The target was an Apple domain-containing protein from Aspergillus, with this sequence: MLFTTSLLHLAAIFCSLTLATASADCLSELTYNEFASFNGAPITFKYGLLNATACGQYCERVKGCQAWSYVEGGGECDLYSSPALSTTVIHQFAHGRCSDSPVEQN

The binder was a nanobody (VHH) of 125 residues, which started as: QVQLQESGGGLVQAGGSLRLSCAASGGTSSINAMGWFRQAPGKEREFVAASNWIVGITYYADSVRGRFTISRDNAKNTVYLEMNSLKPEDTAVYYCAAREDGPAGMPVPNFYDFWGQGTQVTVSS

Here is the predicted structure of the unmutated complex.
């Protein structure tokens, strides 16, 4: 009975460790109060994300996402496959880009 | 075909107020954003304010934030720009623009599909 309990505890720890994988970091260059202009339409977009961090995390989960733009208030989160061309100061916007690290699906 | 008509421009003293209107007609059911841009002589057309109709948010260029207010008629076919504390540097032709389809509320002129002919605003010192 005690050995079976120990095996279940180790399995739980092992499962937690196997689920902890890193993907590309799309939050390290998060910039508030700027609108980023891109060369073309987003690869995808989503409404209703809580904040800019959630938009950047969404980019981390989407294959091919290299940059993102978010408007505050649960507004549009736009994902892009290329870096921004330019920026302009607009208080309600945020943007970021992903690191050079490859994006790996677990 | 969407058509936009601005009105309400004119001459006003610095520190004064003005209200612009933009009425949309035609196939307006697919409009997802409307906004205001302005162009002073010899300059590029610049973003002023926009209303995103998908999520119901508004946003402003930093140069007008706190002084201008964009609003929408309950009937959804008209937007307004209330301009307060006007300055000589606000002198420009003001254009209404509308966006159909795709991401809404973009503060870039190239993403707007329809444009009005503009209304002159002149702010004297």
């Amino acid at each position: 009975m005690l050995f079976t309990t120990s095996l279940l505890h180790l399995a739980a720890i092992f499962c937690s460790l196997t689920l902890a994988t890193a993907s590309a970091d799309c939050l390290s260059e998060l910039t508030y109060n700027e609108f980023a202009s891109f060369n073309g339409a987003p690869i995808t977009f989503k409404y209703g994300l809580l904040n800019a961090t959630a938009c950047g995390q969404y980019c981390e989960r989407v294959k091919g996402c290299q940059a993102w733009s978010y408007v505050e208030g649960g507004g549009e989160c736009d994902l892009y496959s290329s870096p921004a061309l330019s920026t302009t100061v607009i208080h309600q916007f945020a943007h970021g880009r992903c690191s050079d690290s490859p994006v790996e699906q677990n | 075909q969407v058509q936009l008509q601005e009105s309400g421009g004119g001459l006003v003293q610095a520190g004064g107020s003005l209200r612009l209107s933009c009425a949309a007609s035609g196939g307006t059911s697919s409009i997802n954003a409307m906004g205001w841009f302005r162009q002073a002589p010899g300059k590029e057309r610049e973003f002023v304010a926009a209303s995103n109709w998908i999520v119901g948010i508004t946003y402003y260029a930093d140069s007008v934030r706190g002084r201008f207010t964009i609003s929408r008629d309950n009937a959804k076919n008209t937007v307004y720009l209330e301009m307060n504390s006007l300055k000589p540097e606000d002198t420009a032709v003001y254009y209404c623009a509308a966006r159909e389809d795709g991401p809404a509320g973009m503060p870039v002129p190239n993403f707007y599909d329809f444009w009005g002919q503009g209304t002159q605003v002149t702010v004297s010192s």

Residues are numbered sequentially along each chain, so the nanobody's numbers follow no antibody scheme. All structures and binding outcomes described here were computed, and none was measured.

The site spanned several strands of the target and the loops beside them. Its strands supplied the aromatic residues F35, F45 and F93 and the acidic residues E76 and D78, while its loops supplied P42, Y47 and the stretch from I90 to Q92.

In the starting model, the binder's CDR2 laid I54 and V55 against target Y47 and Y59 against target F93, and the backbone of T58 hydrogen-bonded to target Q92. From CDR3, P103 rested on target P42, F45 and D78, and the backbone of A104 hydrogen-bonded to target E76. Binder M106, P107 and V108 gathered around target F35, with P107 also reaching I90 and F93. In the binder's framework, D62 lay against target V89 and R65 against target H91. Each step made one change to the best design so far and was judged against that design.

Step 1 made the change Y59F in the binder's CDR2, and the variant was predicted to bind worse. The tyrosine had packed against target F93, whereas the phenylalanine variant could not be placed on the target with confidence. Only a hydroxyl group had been removed, so the ring contact alone did not explain the loss.

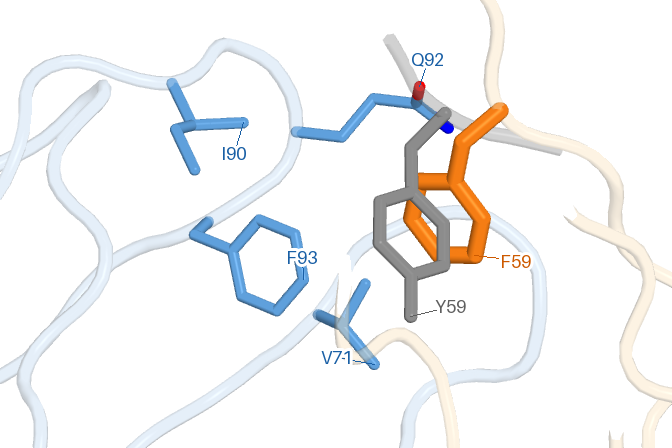
Y59F is shown near target V71, I90, Q92 and F93, with the old side chain gray, the new one orange and the target's residues blue, as in the other close-ups. The close-ups each come from a single predicted structure, whose polar contacts are dashed; the description keeps to bonds found in a majority of the models.

In step 2, Y59L was predicted to diminish binding. Leucine is hydrophobic, but it is shorter than tyrosine and offers no flat ring to a partner such as target F93. The model gave no reliable pose, which suggested that hydrophobicity alone was not enough here.

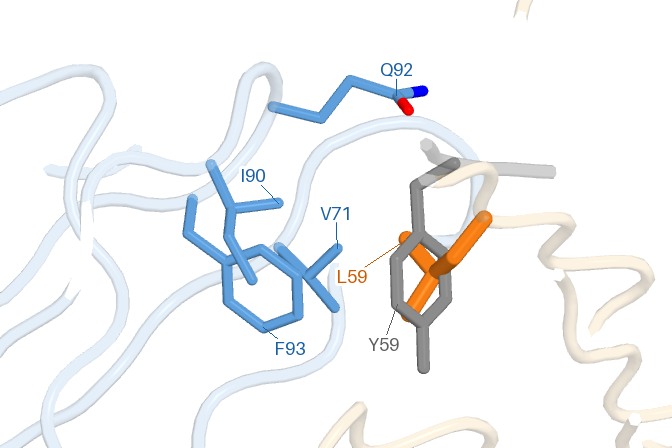
Y59L is shown with target V71, I90, Q92 and F93.

Step 3 tried Y59S, for which the prediction was worse binding. Serine retained a hydroxyl, though much closer to the backbone, and gave up the ring that had met target F93. How this variant would sit on the target remained uncertain.

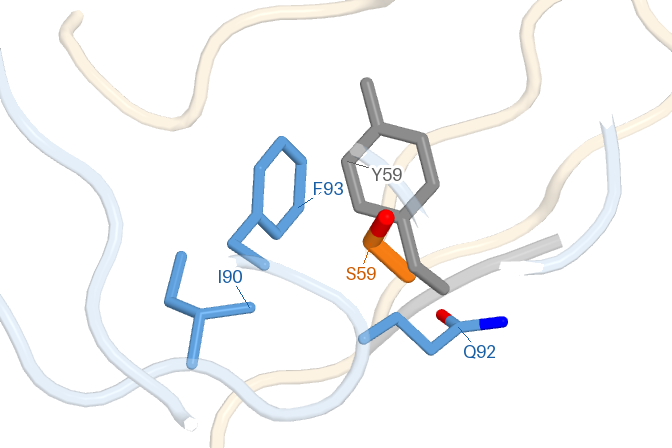
Y59S appears beside target I90, Q92 and F93.

The change in step 4, I54L in CDR2, was predicted to diminish binding. The isoleucine had leaned on target Y47, and with leucine no dependable arrangement emerged. The two residues are isomers, but isoleucine branches nearer the backbone. That shape may have mattered either for meeting the ring or for supporting the loop.

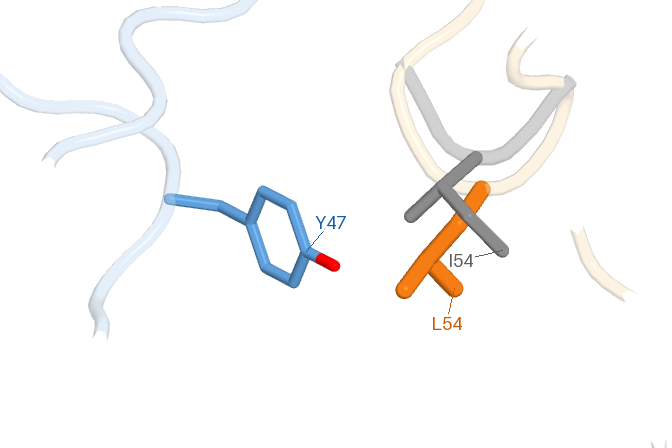
I54L is drawn next to target Y47.

Step 5 returned to binder position 59 with Y59Q, which was predicted to bind worse. Glutamine can form hydrogen bonds at some distance from the backbone, but it puts a flexible polar chain where a rigid ring had touched target F93. Its docking was unresolved, so no replacement contact could be identified.

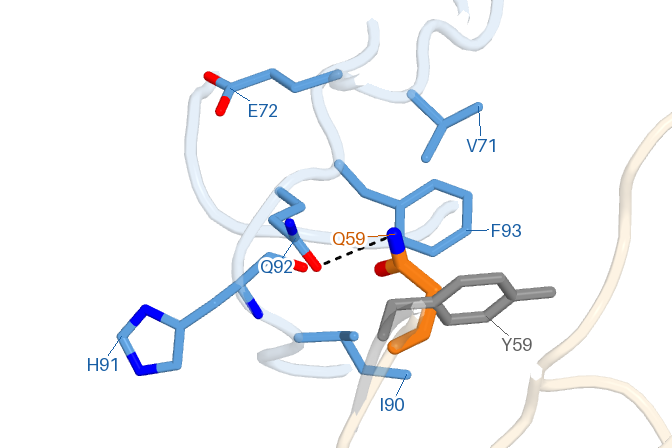
Y59Q is shown among target V71, E72 and I90 through F93.

Worse binding was predicted in step 6 for N52D, in CDR2. The asparagine had only grazed target E76, and the aspartate variant had no trustworthy pose. The change kept nearly the same shape while removing a hydrogen-bond donor and adding a negative charge. Repulsion from the nearby glutamate was a plausible cause.

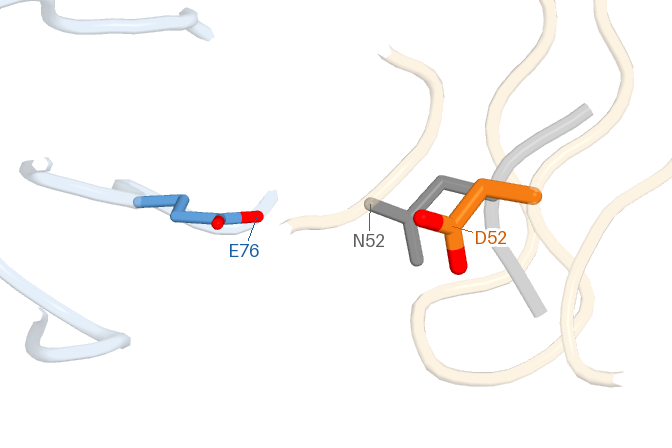
N52D is shown with target E76.

Step 7 introduced P107W in CDR3, and this was predicted to diminish binding. The proline had nestled against target F35, I90 and F93, a hydrophobic group that might seem a good home for tryptophan. Yet the variant found no convincing placement. Proline's compact ring also restrains the backbone, and tryptophan may have lost both that fit and that restraint.

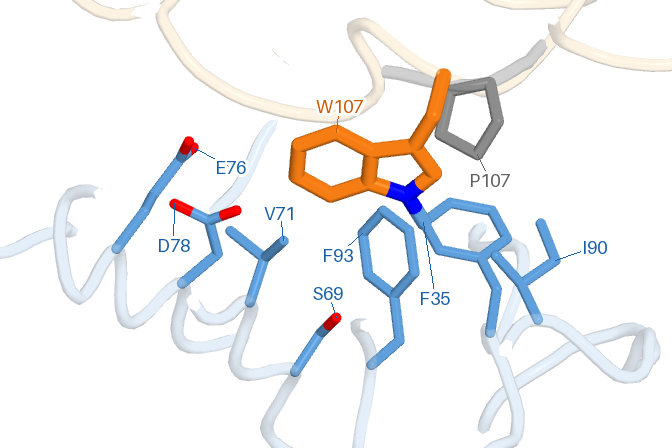
P107W is drawn with target F35, S69, V71, E76, D78, I90 and F93.

With A104D, in step 8, the binder was predicted to bind worse. This CDR3 alanine had hydrogen-bonded to target E76 through its backbone. Aspartate could in principle make the same bond, but no firm pose was obtained. A larger side chain may have hindered the close approach, particularly one carrying a negative charge toward target E76 and D78.

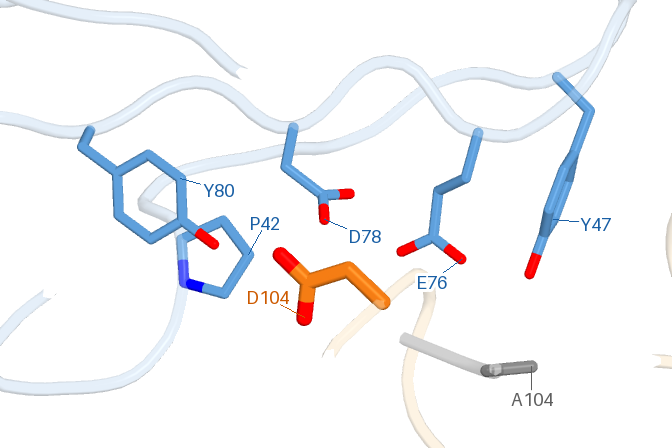
The A104D variant is laid onto the earlier design's pose, with target P42, Y47, E76, D78 and Y80.

Step 9 tested Y59M, and binding was predicted to diminish. Methionine is long, adaptable and often comfortable beside aromatic rings, yet the packing on target F93 gave way to an uncertain pose. Aromatic, aliphatic and polar replacements had now all fared worse than tyrosine. The position seemed to need the ring and its hydroxyl together, although the hydroxyl's role was unexplained.

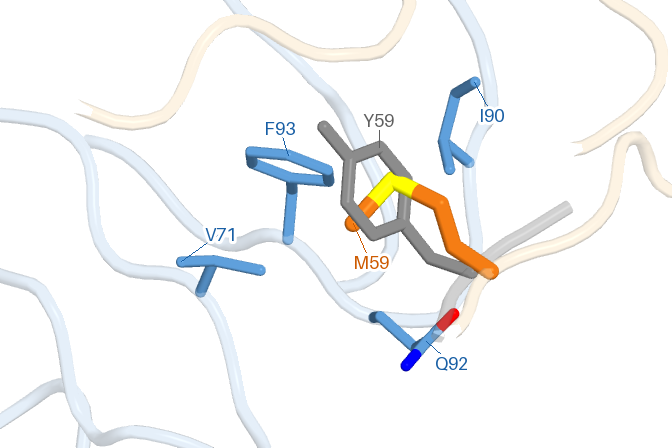
Y59M is shown near target V71, I90, Q92 and F93.

In step 10, T58S in CDR2 was predicted to leave binding about the same. Threonine and serine both hydrogen-bonded to target Q92 through the backbone, so removing a side-chain methyl group apparently cost little. The change was not kept, and the starting sequence remained the best design so far.

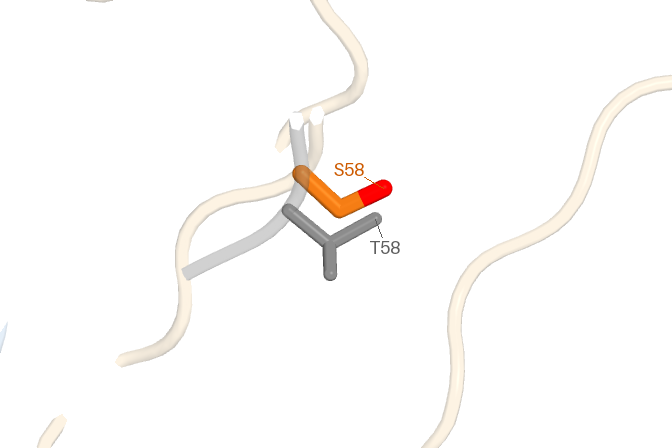
T58S is shown alone, with no target residue close enough to be drawn.

The P107N variant of step 11 was predicted to bind worse. Asparagine brought a polar amide to the spot where proline had touched target F35, I90 and F93, and the complex could not be modelled with confidence. Those hydrophobic side chains would offer an amide little in return for its lost water, and the proline's hold on the backbone was gone too.

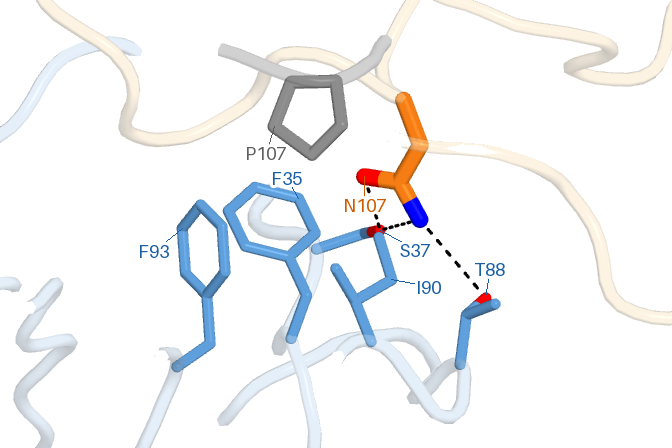
P107N appears with target F35, S37, T88, I90 and F93.

Step 12 made P107V, which was predicted to diminish binding. Valine is nonpolar and close to proline in size, but it did not yield a secure pose against target F35, I90 and F93. Excess bulk and polarity could not readily account for this result, which pointed toward the proline ring itself.

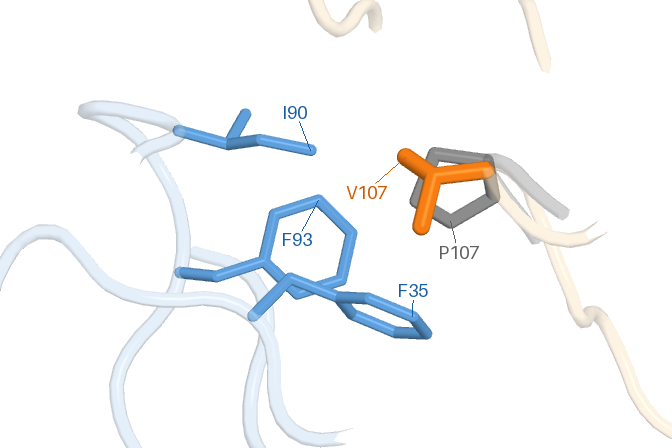
The P107V variant is overlaid on the earlier design's pose, beside target F35, I90 and F93.

For G102W, the CDR3 change of step 13, the prediction was worse binding. The glycine had made only glancing contact with target Y47, and tryptophan produced no credible pose in which to extend it. There may have been too little room, or the loop may have needed backbone angles that glycine adopts most easily.

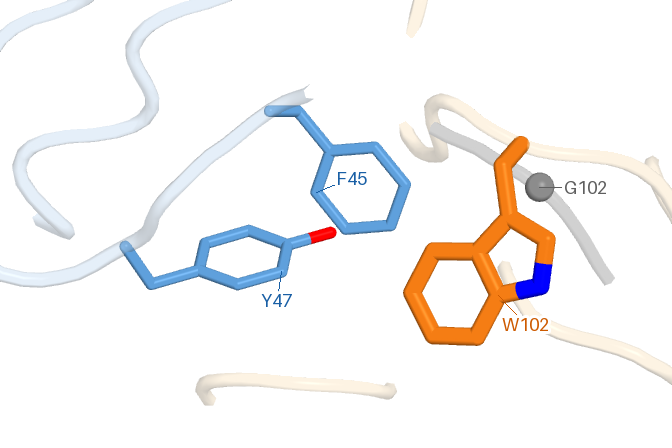
G102W is drawn with target F45 and Y47.

In step 14, P107T was predicted to bind worse. Threonine resembles valine with a hydroxyl in place of one methyl group. The proline's contacts with target F35, I90 and F93 were again replaced by an ill-defined placement, consistent with a need for the ring's shape or rigidity.

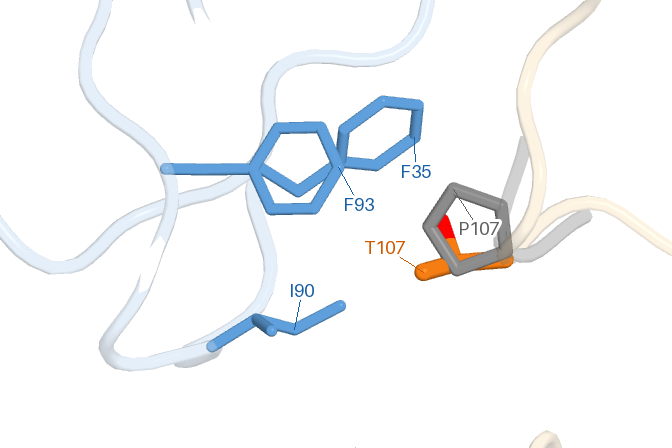
The P107T variant is laid onto the earlier design's pose, near target F35, I90 and F93.

Step 15 brought A104Y, a change predicted to diminish binding. Where the alanine's backbone had bonded to target E76, the tyrosine variant had no reliable binding arrangement. Tyrosine is uncharged, so repulsion could not explain both this result and that of aspartate. Limited space around the alanine was an inference that fitted both.

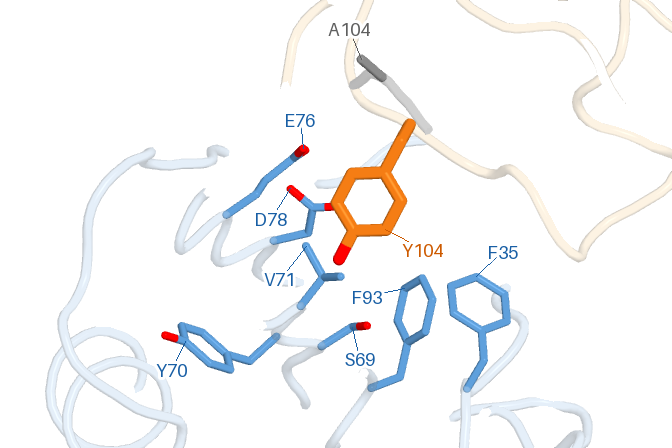
A104Y is shown among target F35, S69, Y70, V71, E76, D78 and F93.

Step 16 made I57T in CDR2, and the variant was predicted to bind better. The isoleucine had only brushed target E72 and G73, whereas the threonine packed against G73. A glycine-rich loop exposes its polar backbone, and a smaller side chain with a hydroxyl probably suited that surface better than a purely hydrophobic one. I57T was carried forward in the new best design so far.

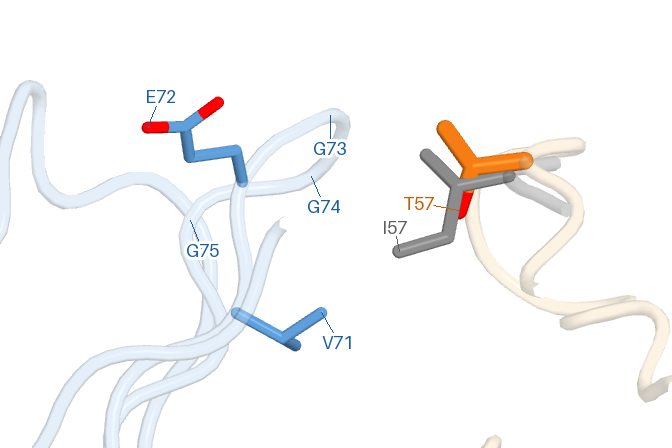
I57T is shown beside the target loop from V71 to G75.

In step 17, P107G was predicted to diminish binding sharply. Glycine left no side chain to meet target F35, I90 and F93, and the model could not settle on a pose. It also exchanged the most constrained backbone for the most flexible one. Losing packing and rigidity together may explain the size of the drop, and the proline stayed.

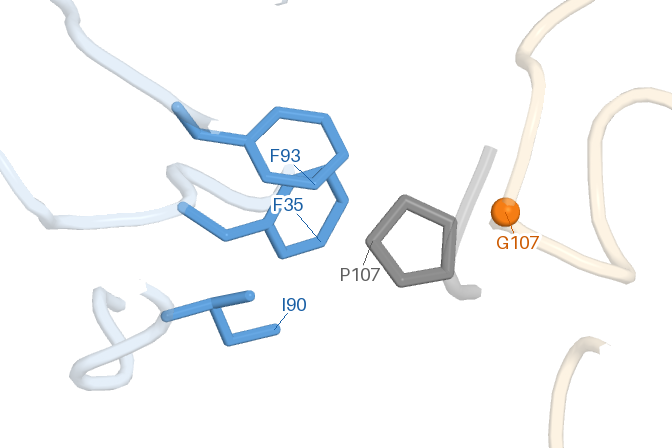
P107G is drawn with target F35, I90 and F93.

The change in step 18 was F111Y in CDR3, and it was predicted to boost binding. The phenylalanine had rested on target G40. The tyrosine instead packed against target F35 and hydrogen-bonded to the backbone of target F38. Its added hydroxyl probably anchored the ring where it could join the other CDR3 residues around F35. F111Y was kept alongside I57T.

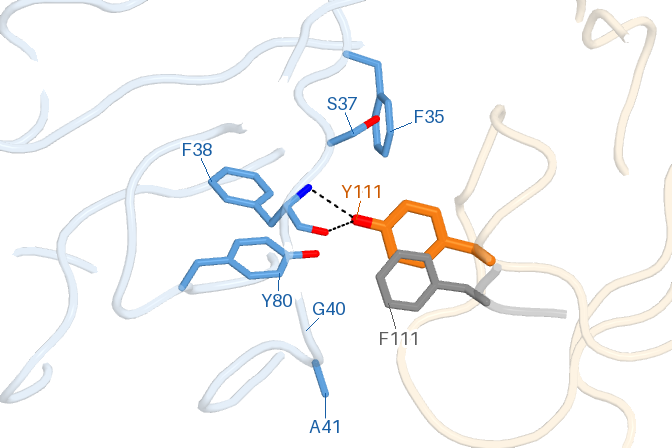
F111Y appears with target F35, S37, F38, G40, A41 and Y80.

Step 19 tried G105S in CDR3, and better binding was predicted. The glycine had hydrogen-bonded to target E76 through its backbone. Serine preserved that bond, added one from its side chain to E76, and packed against target V71 and F93. Binder N52 also gained a hydrogen bond to E76. A small donor seemed to fill available space while helping to organize the partners of the glutamate, and the change was kept.

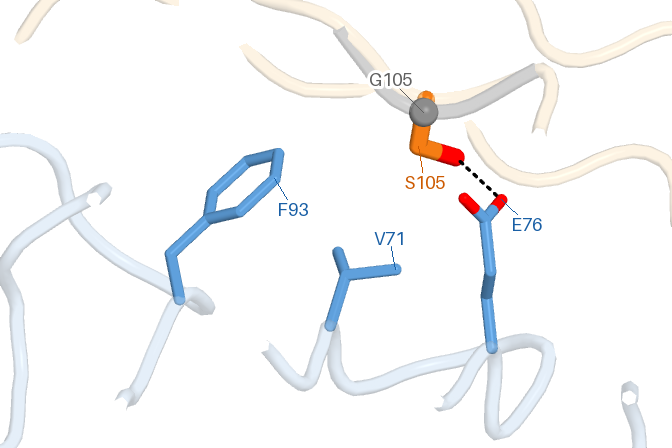
G105S is shown with target V71, E76 and F93.

The best design overall combined I57T, F111Y and G105S, and it was predicted to bind far better than the starting nanobody. Its sequence was: QVQLQESGGGLVQAGGSLRLSCAASGGTSSINAMGWFRQAPGKEREFVAASNWIVGTTYYADSVRGRFTISRDNAKNTVYLEMNSLKPEDTAVYYCAAREDGPASMPVPNYYDFWGQGTQVTVSS

Its interface was modelled with confidence. In this model, binder T57 hydrogen-bonded to the backbone of target G74, and the backbone of binder A104 bonded to target Y47 as well as E76. In the binder's framework, F47 lay against target I90, and D62 hydrogen-bonded to the backbone of target H91.

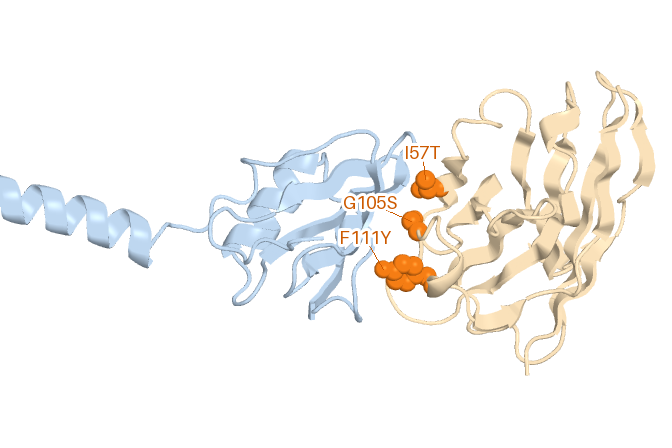
The whole final complex is shown with the target pale blue, the binder pale orange and the side chains that differ from the start as orange spheres.

Taken together, the predictions favored a binder that covered the target's hydrophobic patch at F35, I90 and F93 with closely fitting side chains. That meant proline at binder position 107, flanked by M106 and V108, and tyrosine at 59 against F93. Target Y47 was met by binder I54 and V55, and the surface at P42 and F45 by binder P103. Positions 55, 103, 106 and 108 were never varied, so their support came from modelled contacts alone.

Around target E76, the predictions favored small, neutral residues that offered hydrogen bonds: asparagine at binder position 52, alanine at 104 through its backbone, and serine at 105. They also favored hydroxyl groups within reach of exposed target backbone, with threonine at 57 beside G73 and G74 and tyrosine at 111 bonding to F38. Position 58, which bonded through its backbone, accepted threonine or serine.

The predictions argued against negative charge near target E76, bulky side chains at binder positions 102 and 104, and replacing binder I54, Y59 or P107, even with a similar residue. Because those variants lacked reliable poses, the reasons remained inferences. What the predictions favored was keeping the existing hydrophobic fit and adding well-placed hydroxyl groups around it.